Target, a DUF4871 domain-containing protein from Streptosporangiaceae: MRRTTALLACLAAAACTAPAATTTAGRTAPASPVPAAATPAATAATPATSGRAIKGGCGTGTIRTGAAPSWATEGAPPDTPYVVGTAGEVLGYLFVRPLRAGKPTSPSNKILWYVRQAGEEMRLTIHPRGADRPVVRATFPAAIGPGEIYPSTVDVPGPGCWTVEFAWGSRRDSVDLRYRR

Starting design, a 64-residue minibinder: MRRIVEITRREFIFYVFELLKKSDFDFSGPFDFFVGKEPLKVQVSPDKIVVFFVEDDKLYMEER

Predicted structure:
Amino acid sequence: MRRTTALLACLAAAACTAPAATTTAGRTAPASPVPAAATPAATAATPATSGRAIKGGCGTGTIRTGAAPSWATEGAPPDTPYVVGTAGEVLGYLFVRPLRAGKPTSPSNKILWYVRQAGEEMRLTIHPRGADRPVVRATFPAAIGPGEIYPSTVDVPGPGCWTVEFAWGSRRDSVDLRYRR
Amino acid sequence: MRRIVEITRREFIFYVFELLKKSDFDFSGPFDFFVGKEPLKVQVSPDKIVVFFVEDDKLYMEER
């Protein structure tokens, strides 16, 4: 294989492959109080109204093309499919559709994440939509410079719709991704 | 012949996108490059390696 560069500094950084198996920690879903009228004037604009939806998403993870939010356009070709987190704080460009369960190679499950406010290590907690287990955890350091990107390989053990929860600094977001066998 | 050119962050990210589109390219990015400590070498074809590195807070690309 000609992945010499992937091993330039040694992979290690792709932590998502190693920890996949060890956790059974259930998701704590503080069903947040359901205040009556949904009022919270969401601070963030909801980019879900911009790009054209295309098939292949699931749950909250509608896949879109075009018209990505301005904070997620640096260097990005305009037609690369993407998903946006429900809080409008994370956007992921998809290079493989469909994503495949397991640990595929050539291609791997490549996603490039952008965040609206960067600078922090990003942690992912991933579980099947609507279920607490199994849980996959991964961490990714920020890339260089402002508007930092997070190159990732995001693998899950089985097919279905998976919820990805993001935490970096004090920020949180989530999005659903569909994986096929 | 080697060519070294200074590139912008936008250009670097664009190259990352182009590499990620290739079906046989698996990018897991060494952590040390993304914090500026080591060059990133990418085999882009059997005959070509592209090297990204940081020097004096500027980003460069070299084809080998």

The target's site spans strands bearing Tyr93, Lys110, Leu112, Tyr114 and Pro151, and loops that include Thr73–Pro77, Phe95 and Pro141–Ile149. Substitutions are always in the binder, and residues numbered above 64 always belong to the target. Every structure and binding outcome here is predicted by modeling, not measured.

## Variant 1

Q: Arg10 and Leu20, in helix 1, touch Glu74 and Phe95/Lys110/Leu112 respectively; strand residue Val42 has no steady contact. Is predicted binding worse or better with Arg10→Met, Leu20→Gln and Val42→Leu?

A: Far worse. No reliable pose emerges. Polar glutamine may suit Leu20's greasy patch poorly, though no substitution is isolated.

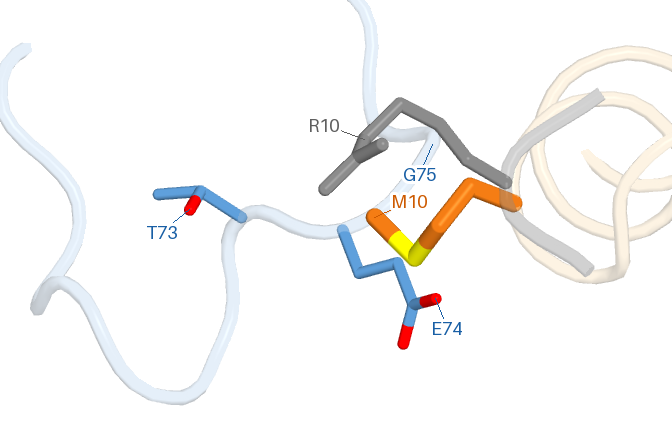
Arg10→Met, overlaid on the earlier pose near Thr73, Glu74 and Gly75, with the old side chain gray, the new orange and target residues blue. Here and below, any dashes link polar atoms that lie close in one sampled model; the description keeps to bonds found in a majority of the models.

## Variant 2

Q: Arg9, in helix 1, hydrogen-bonds to Ile144's backbone and touches Gly145 and Pro146. In loops, Phe25's backbone bonds to Lys110, while Gly36 lacks steady contact. With Arg9→Asp, Phe25→Gln and Gly36→Ala, would predicted binding remain the same?

A: No, it would decrease. The binder shifts, both hydrogen bonds disappear, and Asp9 sits near Glu74, suggesting charge repulsion.

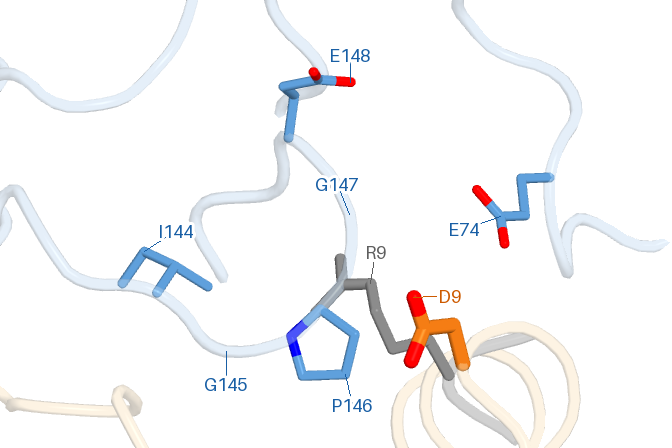
Arg9→Asp beside Glu74 and Ile144–Glu148.

## Variant 3

Q: Arg9 bonds to Ile144, which Phe33 (helix 2) and Leu59 (strand 4) only graze. Do Arg9→Met, Phe33→Tyr and Leu59→Met hurt predicted binding?

A: Yes, greatly, leaving the pose uncertain. Methionine lacks arginine's charge and side-chain hydrogen-bond donors, which may contribute.

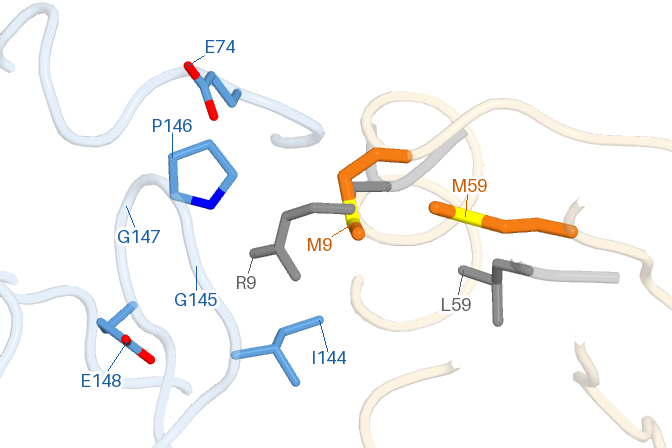
Arg9→Met and Leu59→Met with Glu74 and Ile144–Glu148.

## Variant 4

Q: Phe17, in helix 1, nestles among Gly75–Pro77, Thr80, Tyr93, Phe95, Leu112 and Tyr114. Is predicted binding worse or better with Phe17→Leu?

A: Far worse, with no dependable pose. Leucine is also hydrophobic, so this pocket probably needs the ring's size and flat shape.

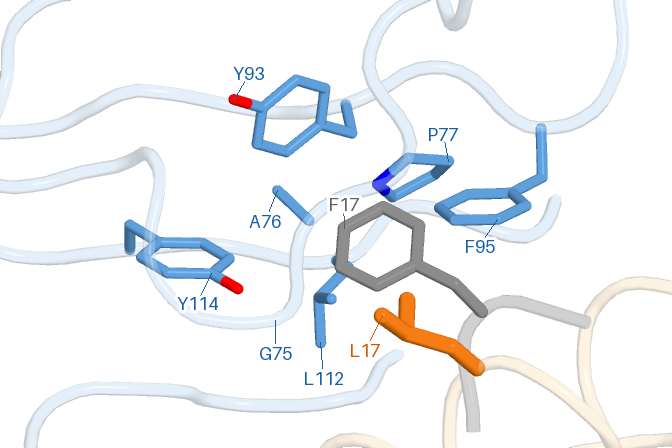
Phe17→Leu amid Pro77, Tyr93, Phe95, Leu112 and Tyr114.

## Variant 5

Q: Glu18 (helix 1) brushes Pro77, Asp24 (loop) brushes Ser106, and Phe31 (helix 2) rests on Pro141. With Glu18→Arg, Asp24→Pro and Phe31→Met, would predicted binding remain the same?

A: No, it would decrease. The pose moves, and none of the new residues holds a steady contact. Losing ring-to-proline packing is one plausible cost.

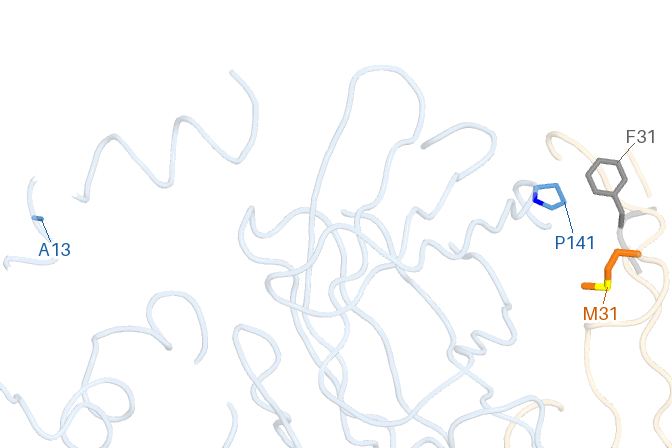
Phe31→Met with the target's Ala13 and Pro141.

## Variant 6

Q: Phe17 fills its pocket, Leu20 touches Phe95 and Leu112, and loop residue Asp26 hydrogen-bonds to Ser108. Do Phe17→Tyr, Leu20→Phe and Asp26→Ser hurt predicted binding?

A: Yes, severely. The model cannot place the binder reliably. An added hydroxyl and a bulkier neighbor may crowd the hydrophobic patch.

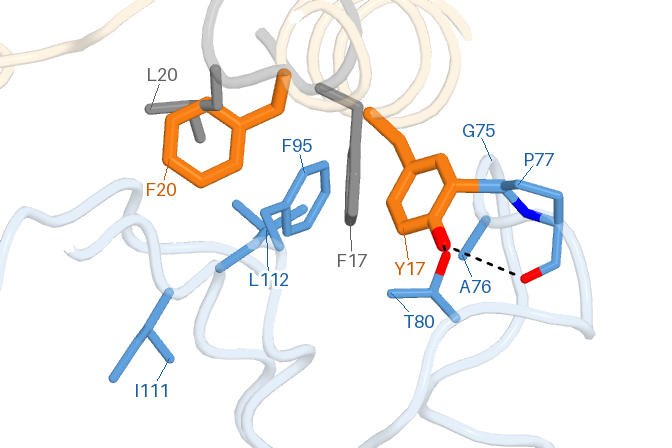
Phe17→Tyr and Leu20→Phe near Pro77, Thr80, Phe95 and Leu112.

## Variant 7

Q: Ile13, in helix 1, touches Glu74, Gly75 and Ile149; strand residues Lys41 and Gln43 make no steady contact. Is predicted binding worse or better with Ile13→Leu, Lys41→Tyr and Gln43→Asn?

A: Neither; it is about the same. Despite a shifted pose, Leu13 still meets Glu74 and Ile149, so a similar aliphatic side chain apparently suffices.

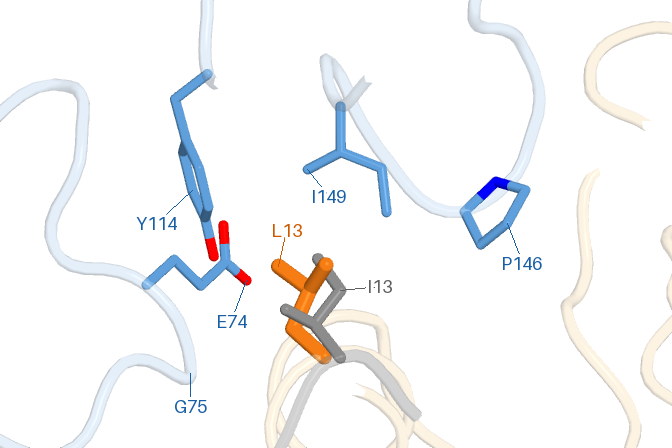
Ile13→Leu near Glu74, Gly75 and Ile149.

## Variant 8

Q: Ile13 touches Ile149, Phe17 occupies the pocket, and loop residue Glu38 lacks steady contact. With Ile13→Leu, Phe17→Met and Glu38→Gln, would predicted binding remain the same?

A: No, it would fall sharply, with no trustworthy pose. Variant 7 tolerates Leu13, so suspicion falls on flexible methionine replacing the ring.

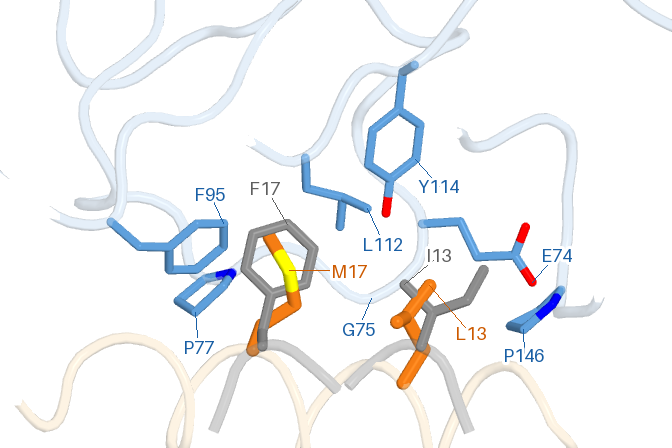
Phe17→Met and Ile13→Leu with Glu74, Pro77, Phe95, Leu112 and Tyr114.

## Variant 9

Q: Arg9 and Asp26 hydrogen-bond to Ile144 and Ser108 respectively; Ser28 (helix 2) has no steady partner. Do Arg9→Val, Asp26→Glu and Ser28→Trp hurt predicted binding?

A: Yes, greatly, and the pose is unresolved. Valine lacks arginine's reach and charge, although either other substitution could also matter.

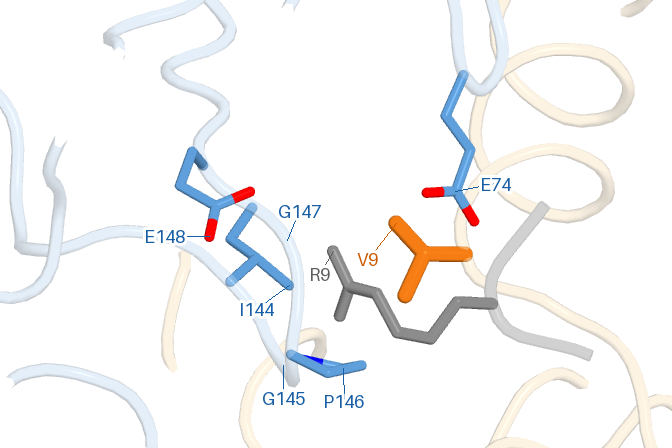
Arg9→Val beside Glu74 and Ile144–Glu148.

## Variant 10

Q: Arg9 lies along Ile144–Pro146. Is predicted binding worse or better with Arg9→Tyr alone?

A: Worse, with no convincing pose. Bulk evidently cannot replace arginine. A flexible, positive hydrogen-bond donor near Glu74 and Glu148 would explain why every replacement fares poorly.

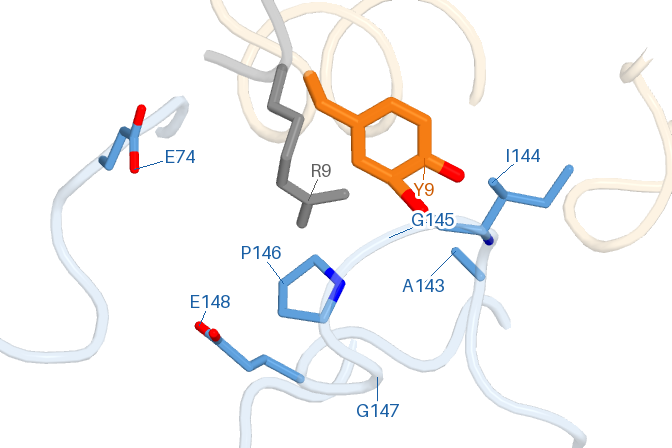
Arg9→Tyr beside Glu74 and Ala143–Glu148.

## Variant 11

Q: Glu18 grazes Pro77, Asp26 bonds to Ser108, and Val35 (helix 2) lacks steady contact. With Glu18→Ala, Asp26→Gln and Val35→Thr, would predicted binding remain the same?

A: No, it would decrease. Gln26 only skims Ser108, and the shifted binder loses packing at Phe14 and Phe34. Aspartate's short, charged side chain may suit Ser108 better.

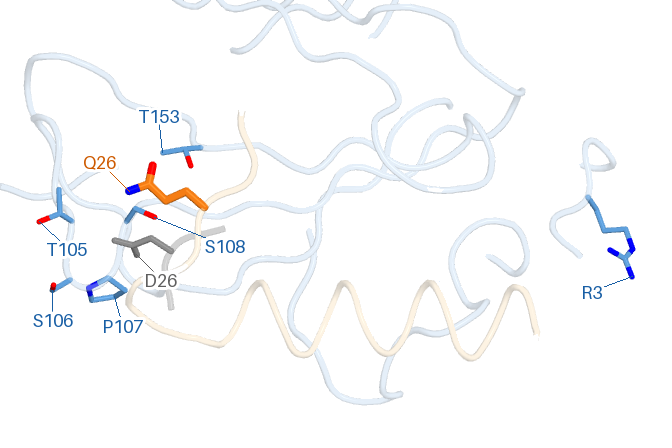
Asp26→Gln near Thr105–Ser108 and Thr153.

## Variant 12

Q: Phe14 (helix 1) leans on Pro77; Val16 (helix 1) and Pro30 (helix 2) have no steady contacts. Do Phe14→Ser, Val16→Ile and Pro30→Phe hurt predicted binding?

A: No, they help, and all carry forward into a new running best. Ser14 hydrogen-bonds to Gly75's backbone and Phe30 covers Pro151. As the pose shifts, Phe31 gains Tyr150, Phe33 gains Pro146 and Phe34 gains Ile149. Broader hydrophobic packing by helix 2 probably contributes, but the credit cannot be divided.

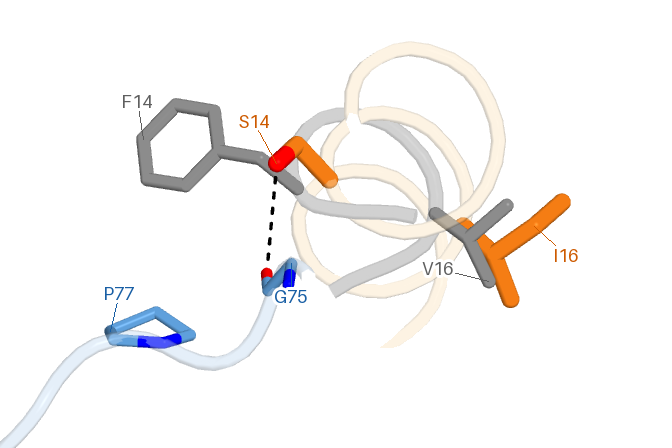
Phe14→Ser and Val16→Ile with Gly75 and Pro77.

## Variant 13

Q: In the running best, Phe12 (helix 1) touches Pro146, Phe31 meets Phe140, Pro141 and Tyr150, and loop residue Lys37 lacks steady contact. Is predicted binding worse or better with Phe12→Pro, Phe31→Tyr and Lys37→Arg?

A: Far worse, without a credible pose. Proline removes a ring and a backbone hydrogen-bond donor, so it may disrupt helix 1.

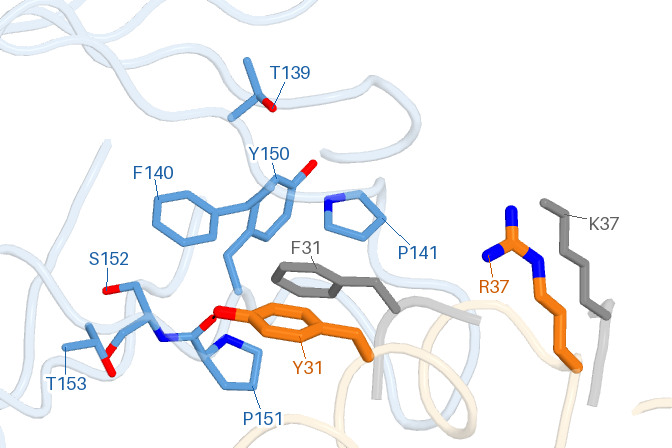
Phe31→Tyr and Lys37→Arg with Phe140, Pro141, Tyr150 and Pro151.

## Variant 14

Q: Phe34, in helix 2, touches Ile149 and Pro151 and bonds backbone-to-backbone with Ile144 and Gly145. If Phe34→Val were the only difference from the running best, would predicted binding remain the same?

A: No, it would increase, so Val34 carries forward. It touches Ala143 and keeps the Ile144 bond. Phe30 now reaches Ile149, and Asp24 forms a salt bridge with Lys110. The smaller side chain probably makes room for Phe30.

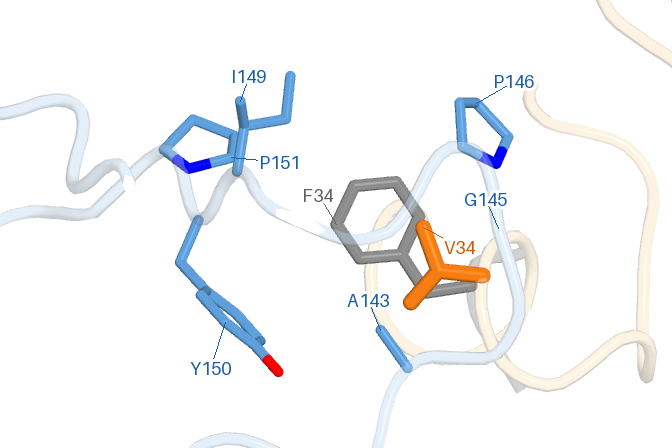
Phe34→Val near Ala143, Gly145, Ile149 and Pro151.

## Variant 15

Q: Asp24 now pairs with Lys110 and engages Ser106–Ser108, Phe31 meets Phe140, Pro141 and Tyr150, and Val35 touches Pro141. Do Asp24→Glu, Phe31→Tyr and Val35→Gln hurt predicted binding?

A: No, it is essentially unchanged, and the running best stands. Glu24 retains the salt bridge, Gln35 retains Pro141, and Tyr31 keeps its packing while hydrogen-bonding to Pro151's backbone. Tolerance of Tyr31 here points toward Pro12 as variant 13's problem.

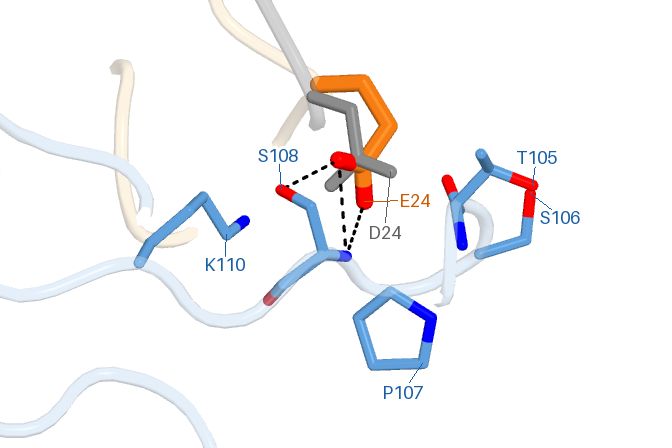
Asp24→Glu near Thr105–Ser108 and Lys110.

## Variant 16

Q: Asp24 pairs with Lys110, Ser28 lacks steady contact, and Val35 touches Pro141. Is predicted binding worse or better with Asp24→Glu, Ser28→Asp and Val35→Gln?

A: Better, and all are kept. Glu24 merely brushes Lys110, Asp28 has no steady partner, and Gln35 stays on Pro141. Elsewhere, Arg9 bonds to Gly147's backbone, Phe25 and Phe31 gain Pro151, and Val34 loses its Ile144 bond. Variant 15 differs only at positions 28 and 31, suggesting that Asp28 or the retained Phe31 matters, but the substituted residues' own contacts do not explain the gain.

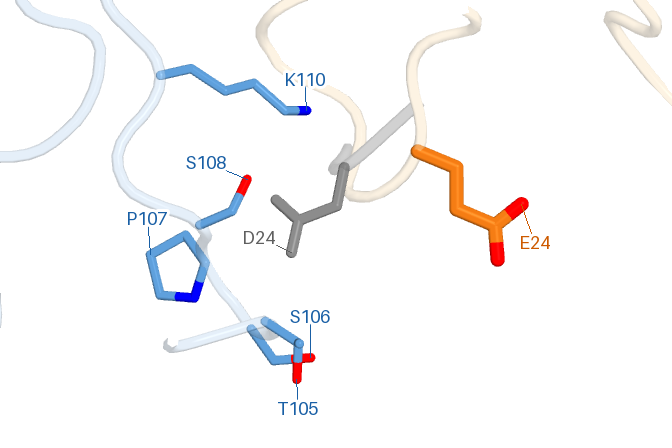
Asp24→Glu with Thr105–Ser108 and Lys110.

## What the target wants

Variant 16 is the overall best, with a confidently modeled interface and far better predicted binding than the start: MRRIVEITRREFISYIFELLKKSEFDFDGFFDFVQGKEPLKVQVSPDKIVVFFVEDDKLYMEER

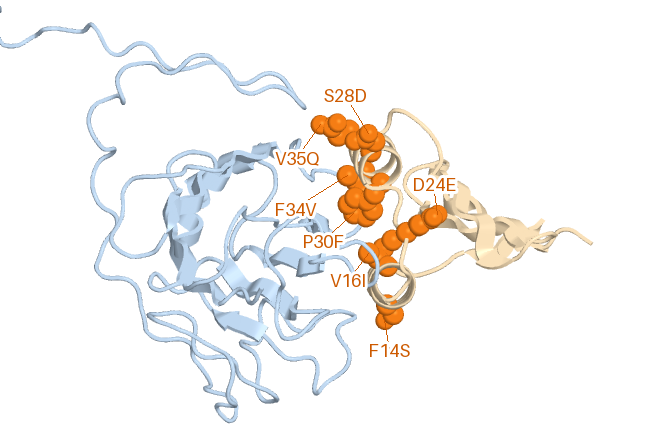
The whole final complex, with the target pale blue, the binder pale orange and side chains differing from the start as orange spheres.

The predictions favor phenylalanine at binder position 17, in the pocket lined by Tyr93, Phe95, Leu112 and Tyr114, and arginine at 9, which ends up salt-bridged to Glu74 and Glu148. Aliphatic residues at 13 and 20 flank Phe17, while Ser14 bonds to Gly75. In helix 2, they favor rings at 30 and 31 against Ile149–Pro151, with smaller valine at 34.

The clearest things to avoid are leucine at 17 and tyrosine at 9, each tested alone. Combined substitutions also argue, less firmly, against any other replacement tried at those positions, glutamine or phenylalanine at 20, proline at 12, and replacing Asp26.